The target is a curlin-associated protein from Hymenobacter, possibly just one domain of it: MKKLLNSAALLVALLLLLQPARAQQASDDDELGGASALVRRVGSLDEVRQLLATPGTRNQAMLVQQGNANRLTVDQQALTGSASNLVQLEQIGDYNLLNVQQQGSGLEQRVVQQGNGNEVASRMRGSEVESVISQSGNANRVQQDLNVNQRTYVIEQTGGRNELIQRENSQGTPVGYEVRMTGNMRVVIEHGP

The starting design is a 63-residue minibinder: MKLIKHRLEIEVFDENGKIVKEEIVIFYTEEDSGGYIPLVDIHYDKKTKELFVPVELIKREKR

In silico complex, binder last:
Amino acid sequence: MKKLLNSAALLVALLLLLQPARAQQASDDDELGGASALVRRVGSLDEVRQLLATPGTRNQAMLVQQGNANRLTVDQQALTGSASNLVQLEQIGDYNLLNVQQQGSGLEQRVVQQGNGNEVASRMRGSEVESVISQSGNANRVQQDLNVNQRTYVIEQTGGRNELIQRENSQGTPVGYEVRMTGNMRVVIEHGP
Amino acid sequence: MKLIKHRLEIEVFDENGKIVKEEIVIFYTEEDSGGYIPLVDIHYDKKTKELFVPVELIKREKR
Repeated sequence: MKKLLNSAALLVALLLLLQPARAQQASDDDELGGASALVRRVGSLDEVRQLLATPGTRNQAMLVQQGNANRLTVDQQALTGSASNLVQLEQIGDYNLLNVQQQGSGLEQRVVQQGNGNEVASRMRGSEVESVISQSGNANRVQQDLNVNQRTYVIEQTGGRNELIQRENSQGTPVGYEVRMTGNMRVVIEHGP
Repeated sequence: MKLIKHRLEIEVFDENGKIVKEEIVIFYTEEDSGGYIPLVDIHYDKKTKELFVPVELIKREKR
């Protein structure tokens, strides 16, 4: 049985060195992760927390994979300016797929995939946007395209076979929401042109 | 006071992937609610064949 051995092989909280670089895919313009993208080998959770709290870093990523055949791609493009972009991504289980793209300032994406065959494809553009996605179960899918400022979105999928298509292209004052889906449903949410 | 229109297109499937419920849900929230955001908790009751979409304003705690 391979399941326990594979889980033990990923007990290191963050594998940022060569392996995160292999799991990380970037656009042609930024395939080396840019000068501010931080990918490093970390020996403890305390060091990762300190890196995330350090001001002055444009892009920060904390990536955890546990299980088999999980795939994770992160592309962070910071604008010159005031606030760091942050991703905090965890995949626990098998065959989970996670693609996160950020283009802006003060963008925060947190994703937890727990189970099998879950998918997230997220693109964030703008400033001061927080997105939290939690998938618990199997075959859950989020397709997220955010082009907004000063917004918070929280997505919770439980059970399985949930699909959310989220498109936010609103300019103006903040609007956010939290959505919970409990299985076997597809939801489309759109704001703006 | 500006209102934001929310439009959700919802499809519910059975175990075979067949659509058993299809609905468009519309609700409105204030543009700025002082740190509160709507929580949309979507669930389908197989016995009554009813789709419930309660919306509740909640204060988002930092994670």

The site centres on two neighbouring stretches of the target, G176–M181 and N184–H191, mostly strands. The binder's first strand pairs with N184–V188, and its third with E178–R180. Residues numbered above 100 always belong to the target, and the rest to the binder. All structures and binding effects here are model predictions, so experiments might show something different.

Is complex formation predicted to be favoured or disfavoured by T29V/V40E? T29, on the second strand, only grazes V175, while V40 forms backbone hydrogen bonds with E178 and R180. Strongly disfavoured: the model finds no convincing way to dock the variant. A charge beside the target's greasy V179 may be costly, though the swaps aren't tested separately.

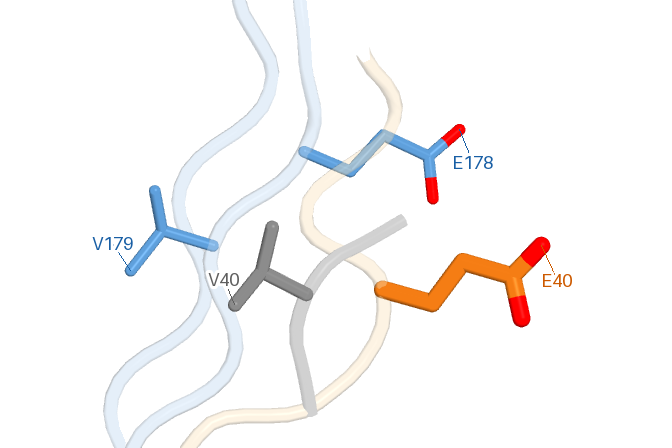
V40E beside the target's E178 and V179, with the old side chain gray, the new one orange and target residues blue. Dashes in these pictures mark polar contacts in a single prediction; some don't hold up in repeat predictions, and the text doesn't count them.

Does I10W/E11D damage predicted binding? On the first strand, I10 rests against V187, and E11 both pairs with the backbone of R186 and forms a salt bridge to its side chain. It does, badly, leaving no reliable pose. Aspartate keeps the charge, so the likelier culprit is a tryptophan too bulky for the space by V187.

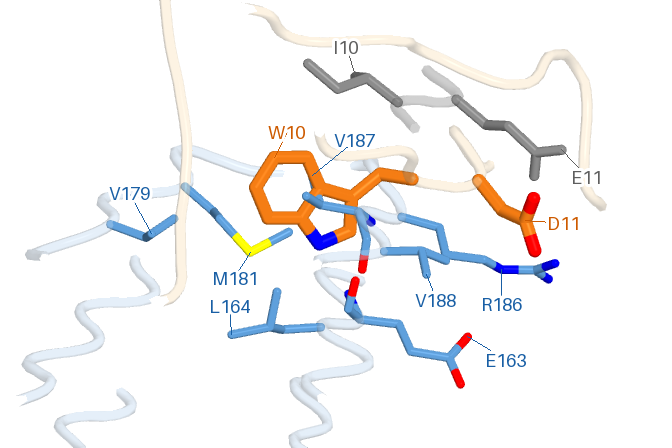
I10W/E11D overlaid on the earlier pose, near the target's V179, M181, R186 and V187.

If L39R/V40M went into the binder, would the modelled complex be more or less stable? L39 lies against E178 and R180, and V40 pairs with their backbone. More stable, making this the best design so far. R39 adds a salt bridge to E178, despite sitting close to the like-charged R180. M40 keeps the pairing and reaches Y177 and V179, and I42 now touches V179 too. Charge matching and fuller hydrophobic packing could each contribute.

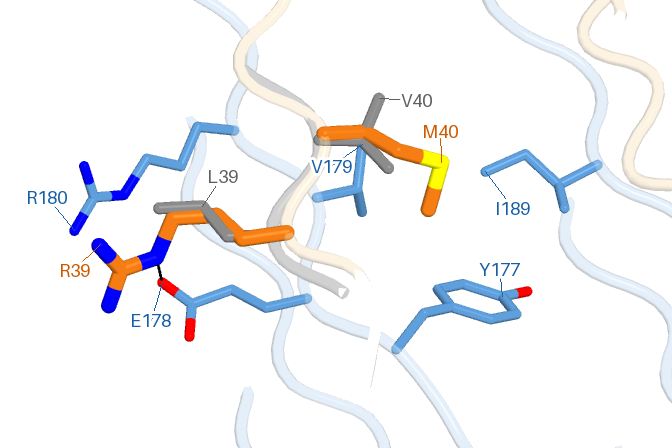
L39R/V40M with the target's Y177, E178, V179 and R180.

In the model, does H6Q/M40H tighten or loosen the complex? H6 hydrogen-bonds to H191, and M40 covers Y177 and V179. It loosens the complex greatly, and no dependable pose remains. A polar, rigid histidine probably replaces methionine poorly on this patch, but changing the partner of H191 may also matter.

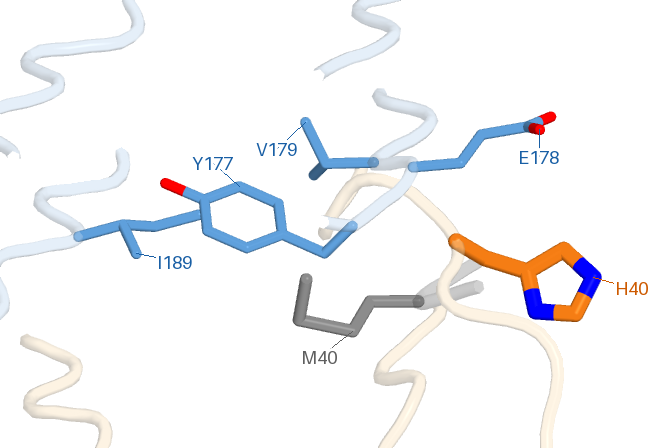
M40H overlaid on the earlier pose, near the target's Y177, V179 and I189.

Is F13K/E31D/M40I a predicted gain, loss or wash? F13 pairs with the backbone of N184 and lies across N184–R186, the loop residue E31 brushes P174, and M40 sits on Y177 and V179. A large loss, with docking left uncertain. Lysine would bring positive charge near R186, and branched isoleucine lacks methionine's reach. Either could be responsible.

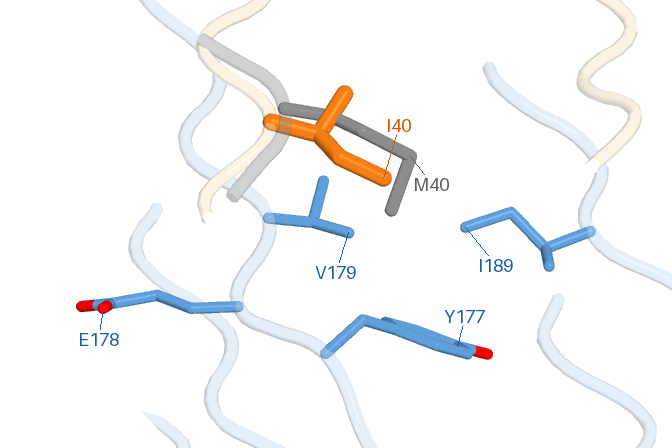
M40I with the target's Y177, V179 and I189.

Does the model favour or disfavour complex formation with R7F/E9D/M40Y? R7 skims V188–E190, E9 pairs with the backbone of V188, and M40 again starts on Y177 and V179. It disfavours it heavily and cannot settle on a pose. Tyrosine may crowd the space methionine fits, and aspartate is a poor strand former, so the blame can't be assigned.

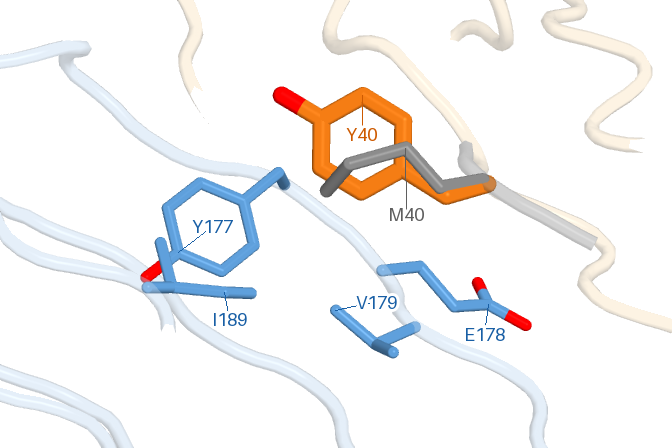
M40Y with the target's Y177, V179 and I189.

Is V12N/F13Q expected to hurt binding? V12 makes only slight contact with N184 and M185, while F13 rests on those residues and R186. It is, severely, and no trustworthy complex emerges. Replacing adjacent hydrophobic residues with polar ones plausibly weakens both the end of the first strand and its packing around M185.

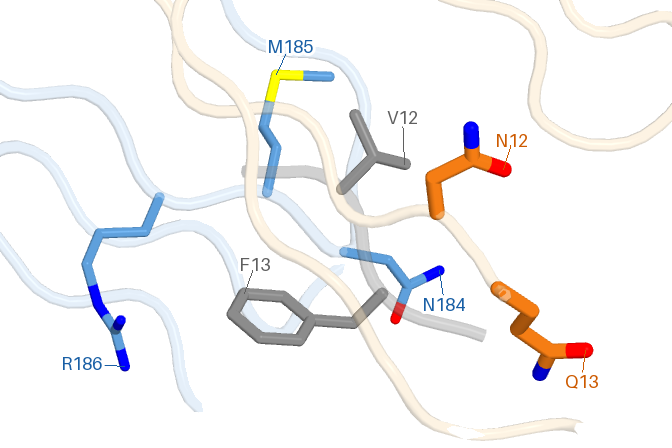
V12N/F13Q overlaid on the earlier pose, beside the target's N184, M185 and R186.

Would R7K/E11S/E56D make the predicted complex more or less stable? R7 lightly touches V188–E190, E11 holds R186 by backbone and salt bridge, and E56, on the fourth strand, has no lasting target contact. About equally stable, so the swaps aren't kept. K7 and D56 behave like their predecessors. S11 gives up the salt bridge but keeps the backbone pairing, which suggests that this bridge is dispensable here.

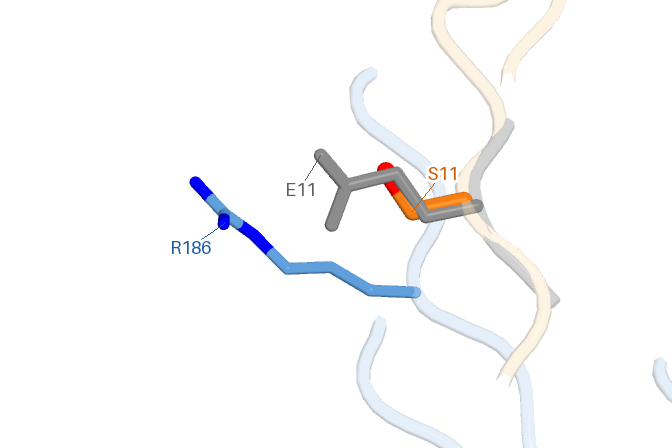
E11S with the target's R186.

Does E11S/R39D tighten or loosen the computed complex? E11 forms a salt bridge with R186, as R39 does with E178. It loosens it considerably. Those bridges vanish, D39 sits near the like-charged E178, the pose shifts, and R60 leaves T152. Since E11S was tolerated in the previous step, the trouble probably lies with D39 or the combination.

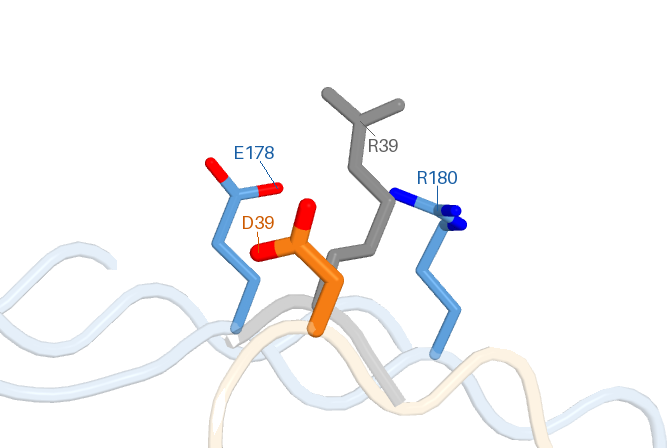
R39D with the target's E178 and R180.

What does the model make of R7L/V12D/R39L: gain, loss or wash? R7 and V12 barely reach the target, near V188–E190 and N184–M185 respectively, while R39 bridges to E178. A large loss, with no credible pose. The starting design docked with leucine at 39, so suspicion falls more on the other swaps, especially a strand-weakening aspartate near M185.

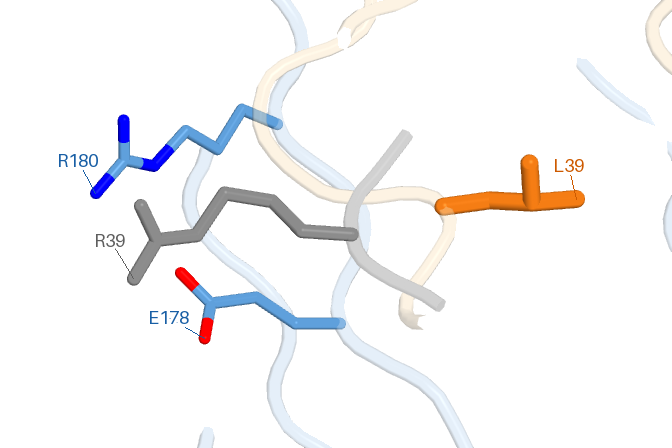
R39L overlaid on the earlier pose, beside the target's E178 and R180.

Is the modelled complex favoured or disfavoured by I10V/R39D? I10 contacts V187, and R39 lies along E178 and R180, bridging to the former. Neither; formation is about the same, and the best design so far stands. V10 still reaches V187. D39 remains near E178 but this time forms a salt bridge with R180, while R60 loses T152 and picks up E178. These new pairings, along with the retained E11, may explain why aspartate is tolerated here.

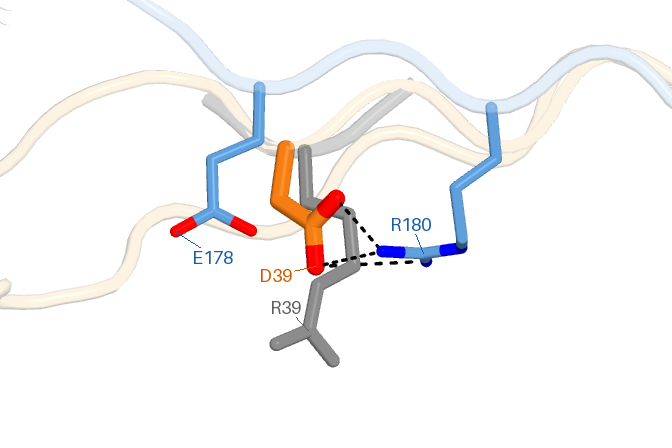
R39D alongside the target's E178 and R180.

Does I42V/R60P harm binding in the model? I42, on the third strand, touches V179, M185 and V187 and hydrogen-bonds through its backbone to R180 and T182. R60, in a loop, bridges to E130 and rests on T152 and V154. It doesn't; predicted binding holds steady, and neither swap is carried forward. V42 keeps R180, M185 and V187, while P60 keeps only T152. The lost contacts apparently matter less than the surviving strand pairing and hydrophobic core.

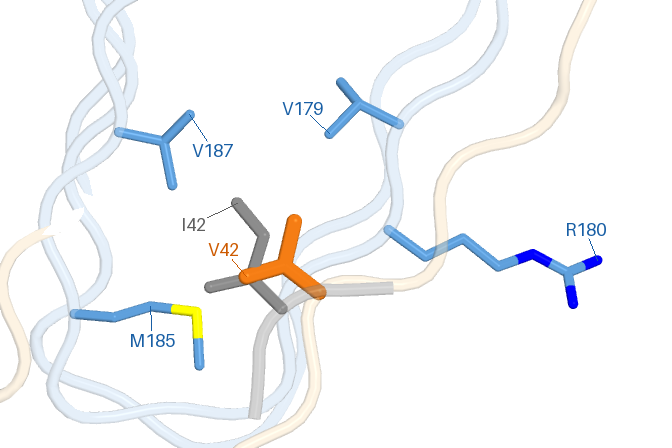
I42V with the target's V179, R180, M185 and V187.

With E11D/D41S, would the complex be predicted to be more or less stable? E11 pairs with and bridges to R186, and D41 lies against R180. More stable, and this becomes the best design so far. D11 keeps the pairing and bridge and also nestles against R186, whereas S41 hardly touches R180. The closer fit at 11 may help, but neither swap is isolated. The result also points toward tryptophan as the problem in I10W/E11D.

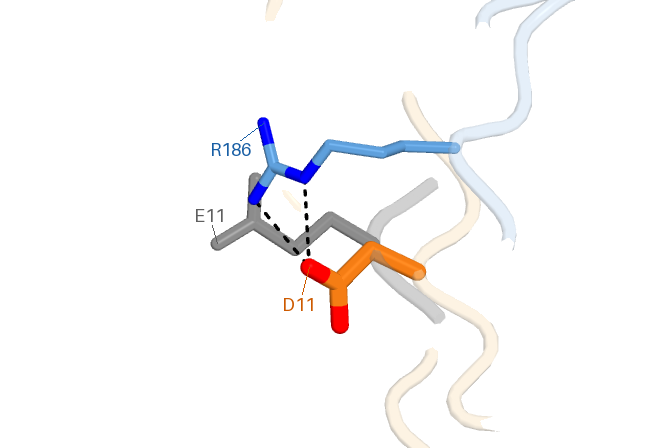
E11D with the target's R186.

In the model, is the complex tightened or loosened by H6D/E9V/F13V? H6 hydrogen-bonds to H191, E9 pairs with and touches V188, and F13 spans N184–R186. It is loosened sharply, beyond any reliable docking. Valine suits strands, so losing the broad ring of F13 or placing an acid at 6 may be the cause.

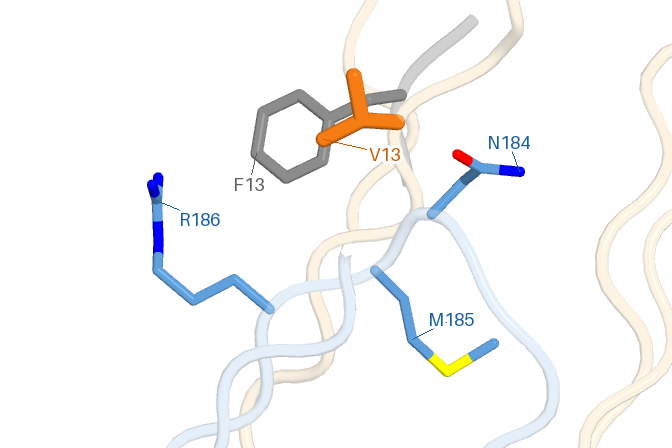
F13V overlaid on the earlier pose, beside the target's N184, M185 and R186.

Is D11E/E23K/F52P a computed gain, loss or wash? D11 holds R186, while E23 on the second strand and F52 in a loop have no persistent target contact. A gain, and all three swaps are kept. E11 retains the pairing and salt bridge, and K23 and P52 stay off the target. Elsewhere, I4 reaches G172, I42 gains backbone pairing with T182, and the backbone of R7 takes over from H6 in bonding to H191, while E15 loses R161. The swapped residues' contacts don't explain the gain, which may come from a subtle change in the binder's shape.

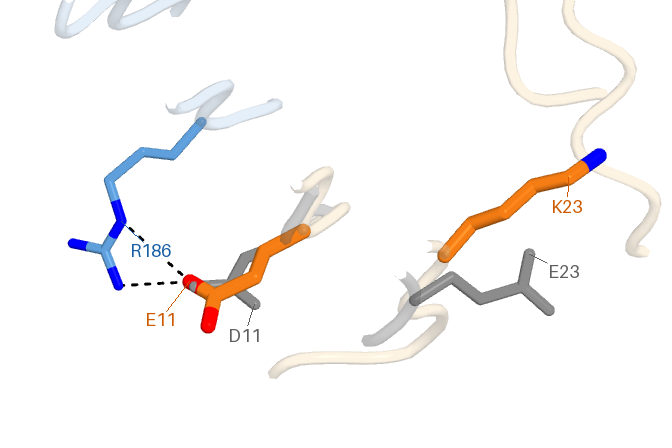
D11E/E23K, with the target's R186.

The best design overall carries E23K/L39R/V40M/D41S/F52P. It has a confidently modelled interface and is predicted to bind far better than the start: MKLIKHRLEIEVFDENGKIVKEKIVIFYTEEDSGGYIPRMSIHYDKKTKELPVPVELIKREKR

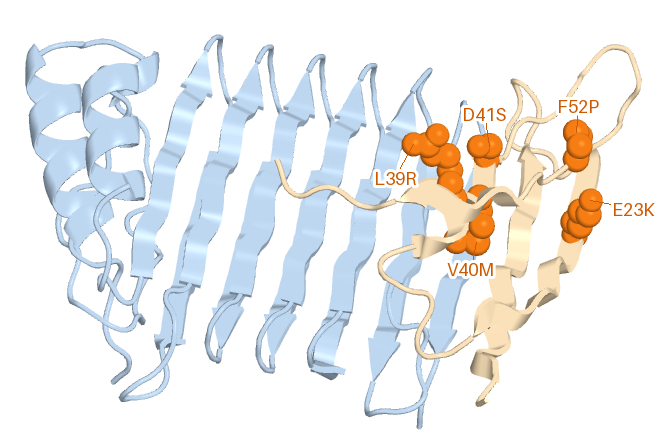
The final complex, with the target pale blue, the binder pale orange and side chains that differ from the start as orange spheres.

For this target, the predictions favour a binder that pairs backbone to backbone along both stretches: positions 9, 11 and 13 with V188, R186 and N184, and positions 38, 40 and 42 with E178, R180 and T182. They favour hydrophobic side chains around that pairing, with L8 and isoleucine or valine at 10 and 42 on V187, F13 on M185 and R186, I37 and P38 on Y177, and a flexible methionine at 40.

Charge is more negotiable. Either acid at 11 suits R186, and arginine at 39 suits E178, while aspartate at 39 is tolerated only in one setting, where it reaches R180. Serine serves at 41, and the salt bridge from R60 to E130 appears optional.

The predictions argue against a bulky ring at 10, polar residues at 12, replacing F13, and acidic or aromatic residues or isoleucine at 40. Each of these was tried only alongside other swaps, so they are cautions rather than firm rules.